Engineer: The target is the fibronectin type-III domain of human protein phosphatase 1 regulatory subunit 29: DASAGPAIKLHHVTFTSATLVVIIPHPYSKMYILVQYNNSYFSDVMTLKNKKEIVTLDKLRAHTEYTFCVTSLRNSRRFNHTCLTFTT

The starting antibody Fv is: VH: QVQLVQSGAEVKKPGSSVKVSCKASGYDIELEFNNWVRQAPGQGLEYLGIIFPLFGVLNYNEKFKGRVTITADKSTSTAYMELSSLRSEDTAVYYCARSSNRGFSPDGVLDVWGQGTMVTVSS VL: DVVMTQSPLSLPVTLGQPASISCRSSQSLLKRRLGTLLYWFQQRPGQSPRRLIYQASTRDSGVPDRFSGSGSGTDFTLKISRVEAEDVGVYYCMQALQLPRTFGQGTKLEIK

Where does it sit?

Analyst: Mostly across the strands carrying Y32 to Y37, S40 to V45 and C69 to L73, and on nearby loops. Bare residue names are the target's, H: and L: mark the heavy and light chains, and numbering is sequential along each. All structures and binding outcomes here are computed, not measured.

Engineer: Call the best design so far the template. What does H:F52S/L:L99Q do to the start?

Analyst: It is predicted to diminish binding sharply. Originally, H:F52 in CDR-H2 rests on L34, while L:L99 in CDR-L3 touches Y41 and pairs backbones with N39. Polar replacements may weaken that packing, but the mutant cannot be placed reliably.

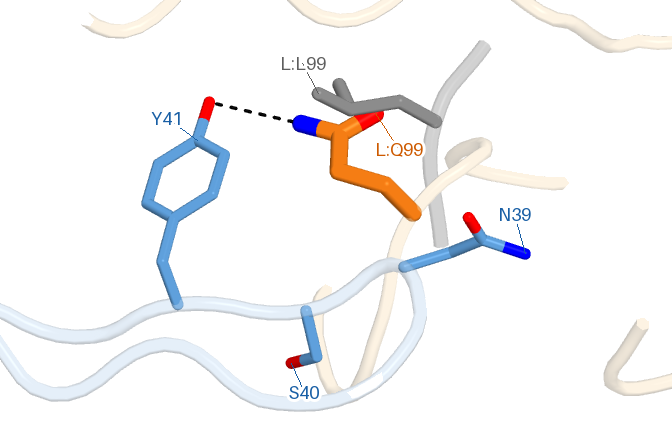
L:L99Q near N39, S40 and Y41, with the old side chain gray, the new one orange and target residues blue. In every panel, a dashed line is a polar contact in that particular model; a bond that most other predictions lack is treated as absent in the text.

Engineer: And H:L31W/H:L54T?

Analyst: Predicted binding again diminishes greatly. Both leucines touch Y32, with H:L31 in CDR-H1 also reaching L73 and H:L54 in CDR-H2 reaching T71. One swap adds bulk and the other polarity, but no dependable structure shows which matters.

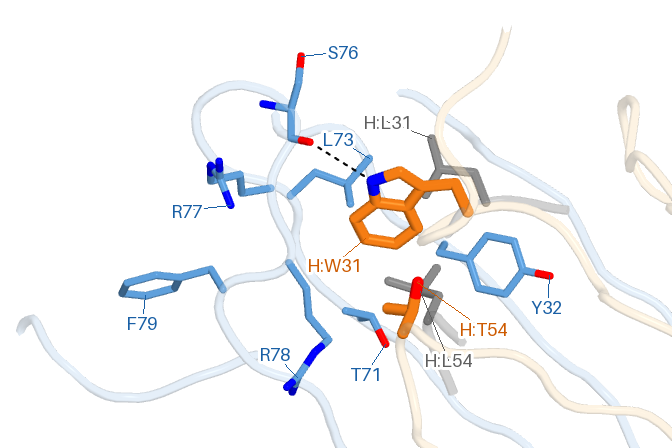
H:L31W/H:L54T near Y32, T71 and L73.

Engineer: What about L:K31E in CDR-L1?

Analyst: It is predicted to boost binding greatly and becomes the template. Lysine only grazes Y37, whereas glutamate hydrogen-bonds to it. With R61 nearby, a negative charge probably suits this spot better than a positive one.

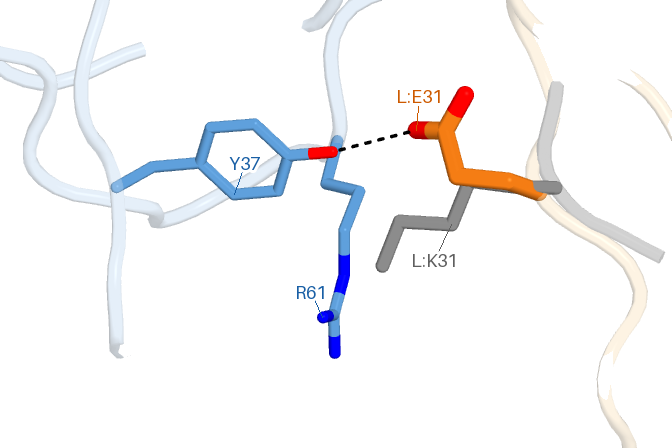
L:K31E beside Y37 and R61.

Engineer: How does H:F33M in CDR-H1 compare?

Analyst: Predicted binding is about the same, so the template stays. Phenylalanine touches Y41 and S43. Methionine keeps only Y41, and that hydrophobic contact seems sufficient.

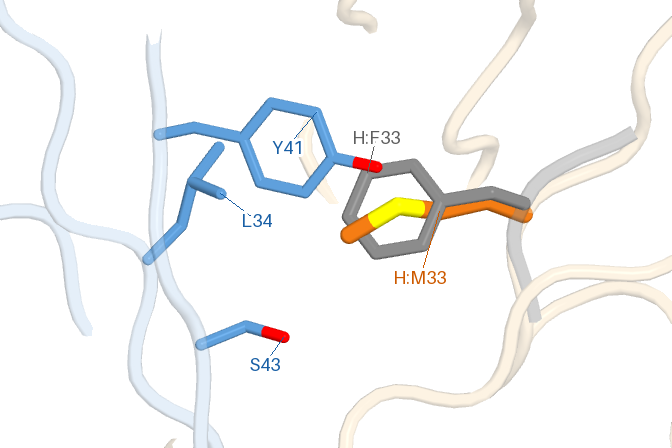
H:F33M near L34, Y41 and S43.

Engineer: And H:N101G in CDR-H3?

Analyst: It leaves predicted binding essentially unchanged and is not kept. The hydrogen bond to S43 comes from the backbone, so glycine makes it too, suggesting the asparagine side chain is dispensable.

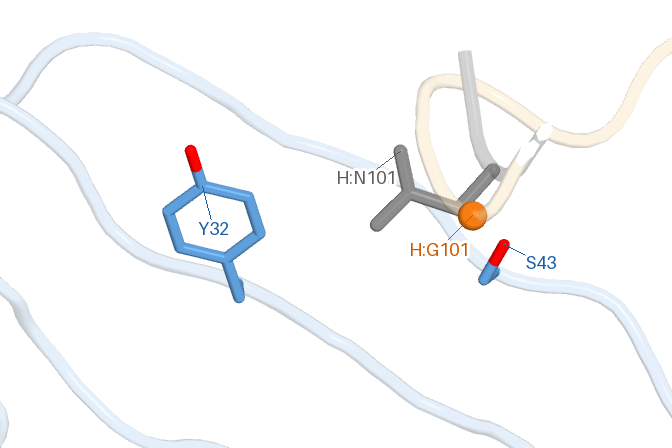
H:N101G beside Y32 and S43.

Engineer: What happens with H:L54Y?

Analyst: Binding is predicted to diminish steeply. In this template, leucine nestles against Y32, T71 and R78, with a backbone hydrogen bond to R78. Tyrosine touches T71 and L73 instead, perhaps because its ring cannot fit the same space.

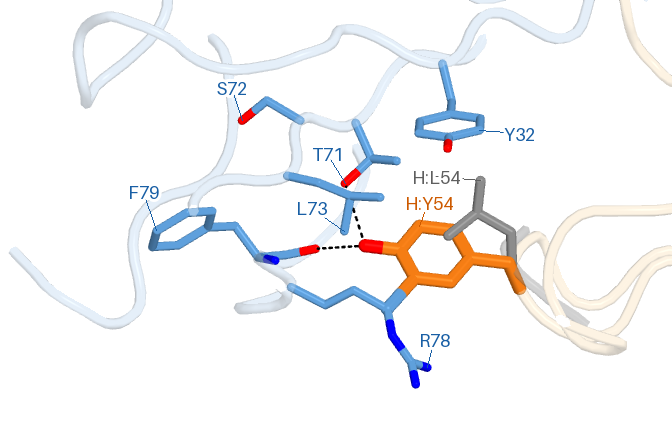
H:L54Y among Y32, T71, L73 and R78.

Engineer: How about H:N101A/H:F104I, both in CDR-H3?

Analyst: The pair is predicted to boost binding and is carried forward. H:A101 keeps the S43 bond and adds a backbone pairing with D44. H:I104 merely brushes D44, giving up phenylalanine's packing on F42, S43 and D44 and its backbone bond to S43. The new pairing may outweigh those losses, though neither swap is isolated.

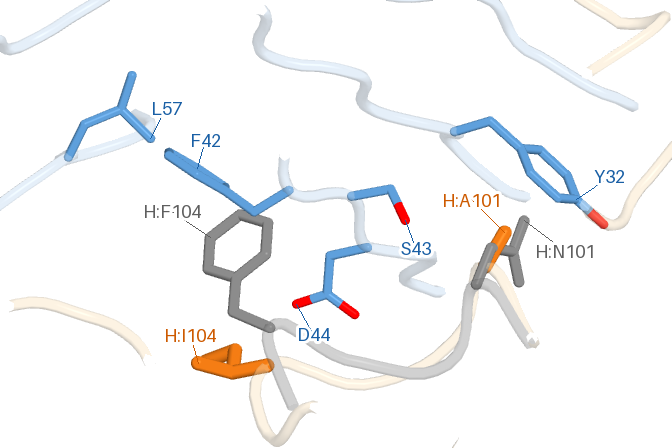
H:N101A/H:F104I near F42, S43 and D44.

Engineer: And H:F52I/H:L54I?

Analyst: This mutant diminishes predicted binding. H:I52 still meets L34, and H:I54 still meets Y32, T71 and R78, so the local contacts don't explain it. Farther away, H:G103 loses a backbone bond to D44.

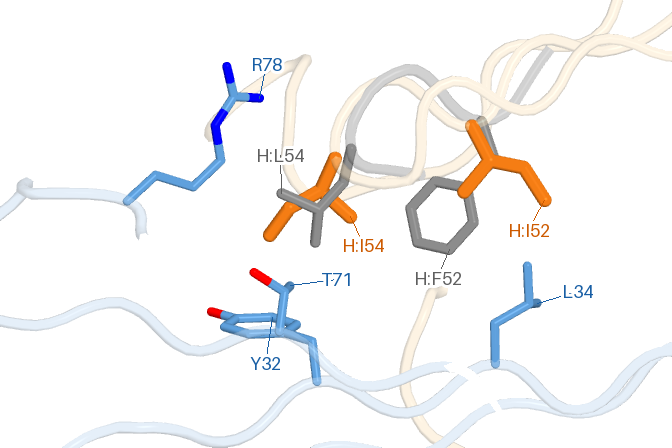
H:F52I/H:L54I near Y32, L34, T71 and R78.

Engineer: What does H:I104F/L:L34V do?

Analyst: It is predicted to boost binding, making it the template. The restored H:F104 packs against D44 and bonds to it through its backbone, while neighboring H:S105 gains hydrogen bonds to S43. In CDR-L1, the smaller L:V34 keeps leucine's contact with F42. CDR-H3 may now lie better along the strand, but the credit belongs to the pair.

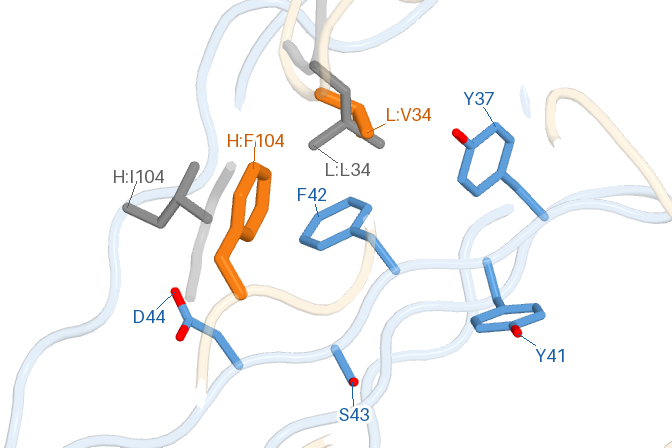
H:I104F/L:L34V near F42, S43 and D44.

Engineer: And L:E31H/L:R101Y?

Analyst: Together they are predicted to diminish binding severely. Histidine keeps the Y37 contacts but lacks glutamate's salt bridge to R61. In CDR-L3, tyrosine retains arginine's hydrogen bond to Y41 without its packing. This mutant alone cannot separate those losses.

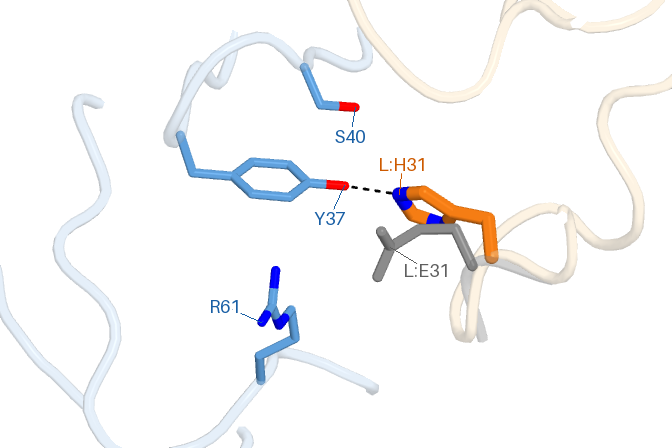
L:E31H near Y37, S40 and R61.

Engineer: How does H:F33A/H:P53N fare?

Analyst: Predicted binding diminishes. Alanine loses phenylalanine's contact with Y41, while the CDR-H2 swap trades a glancing touch on R78 for one on F79. Lost packing or lost proline rigidity could be responsible.

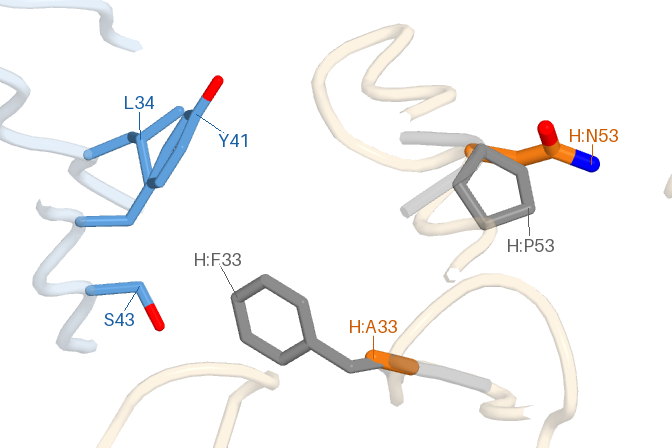
H:F33A/H:P53N with L34, Y41 and S43.

Engineer: What about H:L54W?

Analyst: It is predicted to diminish binding greatly. Tryptophan still touches Y32, T71 and R78, but the backbone bond moves from R78 to H81, and CDR-H3 loses bonds to S43 and D44. As with tyrosine, a large ring seems to disturb the fit.

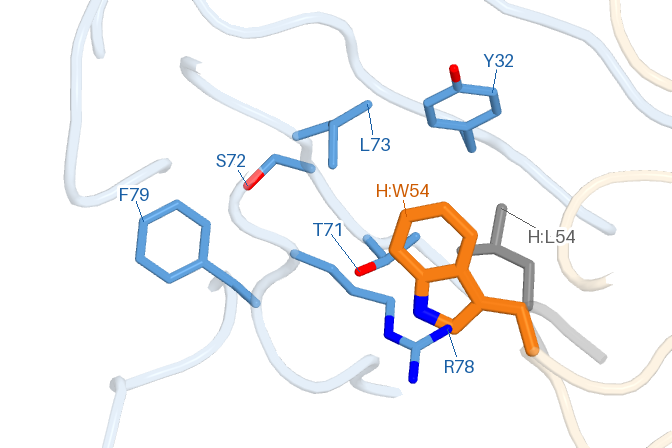
H:L54W among Y32, T71, L73 and R78.

Engineer: And H:F55V/L:L97V?

Analyst: Expected binding diminishes sharply. H:F55 in CDR-H2 lies against Y32, I33, L34, C69, V70, T71 and H81, a surface valine scarcely reaches. L:V97 in CDR-L3 keeps the backbone bond to S40, so the missing ring is the likelier cause, though it is not tested alone.

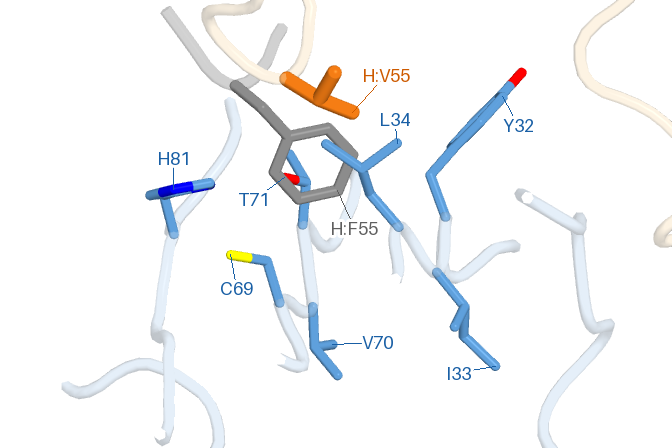
H:F55V among Y32, L34, T71 and H81.

Engineer: What comes of H:S105T/L:E31Q?

Analyst: The pair is predicted to diminish binding. Threonine, with its extra methyl, touches Y41 and loses serine's bonds to S43. Neutral glutamine still hydrogen-bonds to Y37 but cannot form the R61 salt bridge. Either could contribute.

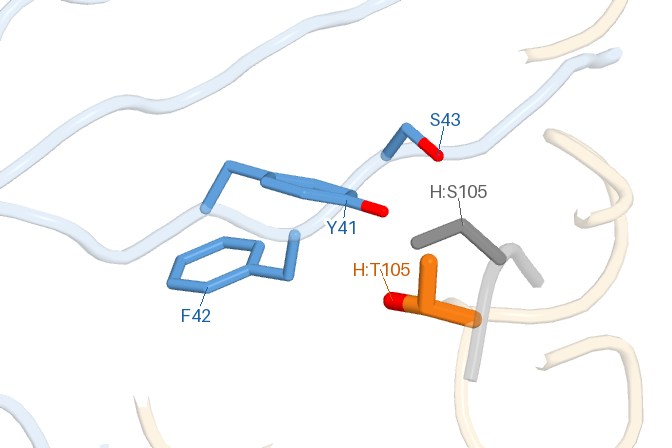
H:S105T beside Y41, F42 and S43.

Engineer: And L:R101Y by itself?

Analyst: Predicted binding holds about level, and the template stays. The Y41 hydrogen bond survives, and the lost packing seems to matter little. That points to L:E31H as the main liability in the earlier pair.

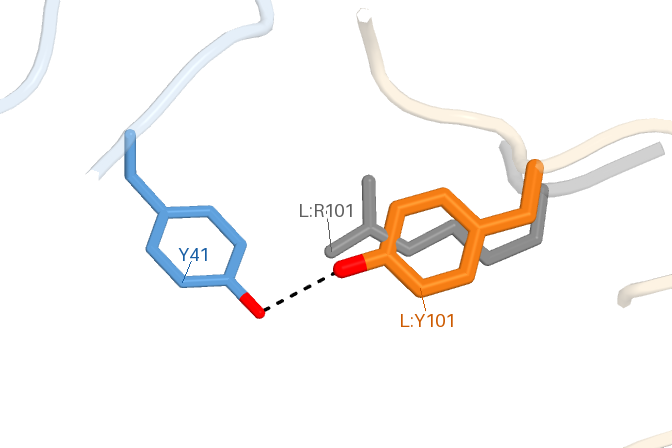
L:R101Y beside Y41.

Engineer: What about H:E30F in CDR-H1?

Analyst: No clear change in binding is predicted, so it is not adopted. A salt bridge with R78 gives way to packing against it. Aromatic rings can sit favorably on arginine, which may compensate.

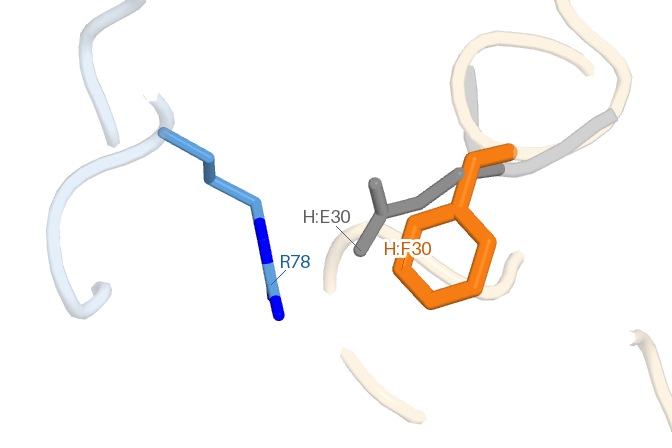
H:E30F beside R78.

Engineer: How does H:A101R/L:V34I do?

Analyst: Binding is predicted to diminish greatly. Arginine presses on Y32, S43 and V45, which alanine only skims, and isoleucine keeps the F42 contact. Meanwhile, H:F104 and H:S105 lose their hydrogen bonds to the strand. The long arginine may displace the loop, although the swaps are not separated.

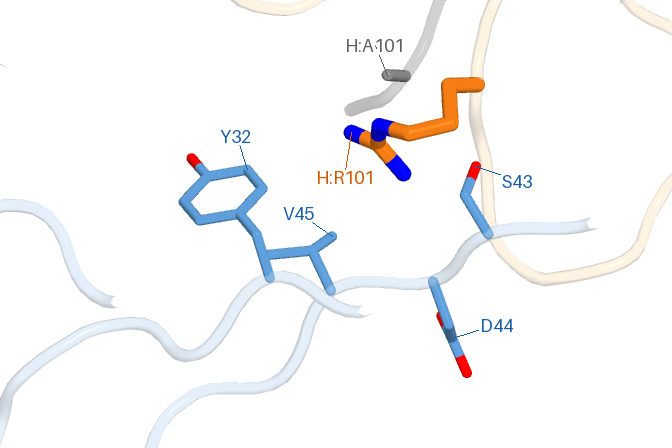
H:A101R near Y32, S43, D44 and V45.

Engineer: And L:E31N?

Analyst: It diminishes predicted binding. The shorter, neutral asparagine keeps the Y37 hydrogen bond but loses the packing there and the R61 salt bridge. Alongside lysine, histidine and glutamine, it suggests that negative charge matters here.

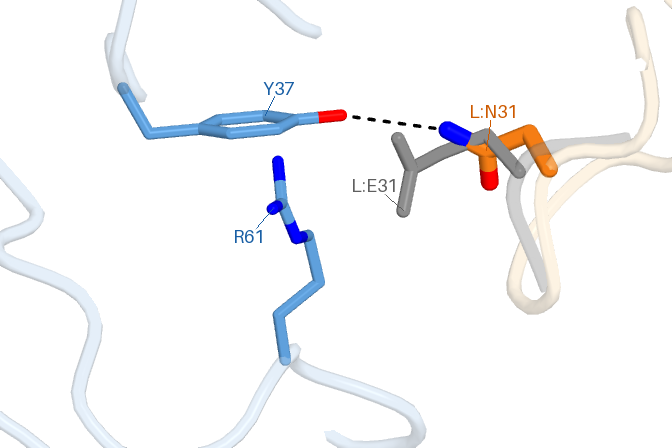
L:E31N beside Y37 and R61.

Engineer: Which design ranks highest overall?

Analyst: The one carrying H:N101A/L:K31E/L:L34V, which together are predicted to boost binding greatly over the start: VH: QVQLVQSGAEVKKPGSSVKVSCKASGYDIELEFNNWVRQAPGQGLEYLGIIFPLFGVLNYNEKFKGRVTITADKSTSTAYMELSSLRSEDTAVYYCARSSARGFSPDGVLDVWGQGTMVTVSS VL: DVVMTQSPLSLPVTLGQPASISCRSSQSLLERRVGTLLYWFQQRPGQSPRRLIYQASTRDSGVPDRFSGSGSGTDFTLKISRVEAEDVGVYYCMQALQLPRTFGQGTKLEIK

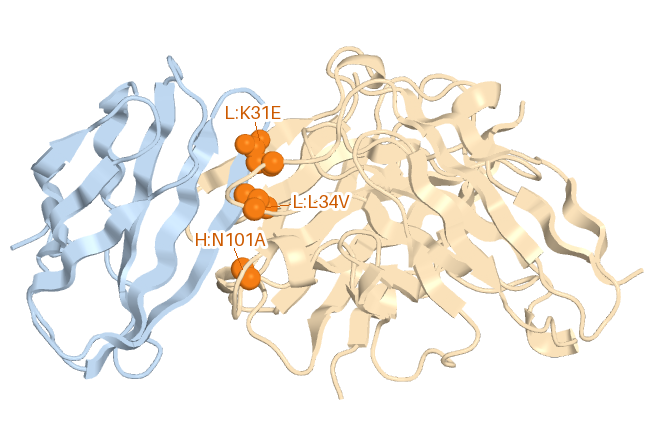
The whole complex, with the target pale blue, the binder pale orange and the side chains of H:N101A/L:K31E/L:L34V as orange spheres.

Engineer: So what does this target want from a binder?

Analyst: The predictions most clearly favor glutamate at L:31, meeting both Y37 and R61. In CDR-H2, they favor leucine at H:54 against Y32, T71 and R78, and probably phenylalanine at H:55 to cover its broad patch.

Along S43 and D44, they favor backbone hydrogen bonds, with a small residue at H:101, phenylalanine at H:104 and serine at H:105, though that evidence comes mostly from paired swaps. The best design also sets hydrophobic side chains at H:31 against L73, H:33 and L:99 against Y41, and L:34 against F42. L:R33 forms a salt bridge with D58 but is untested.

There is some freedom, since H:30 accepts phenylalanine, H:33 methionine and L:101 tyrosine. The predictions argue against neutral or positive residues at L:31 and large rings at H:54 and, less directly, against shrinking H:55 or putting a long side chain at H:101.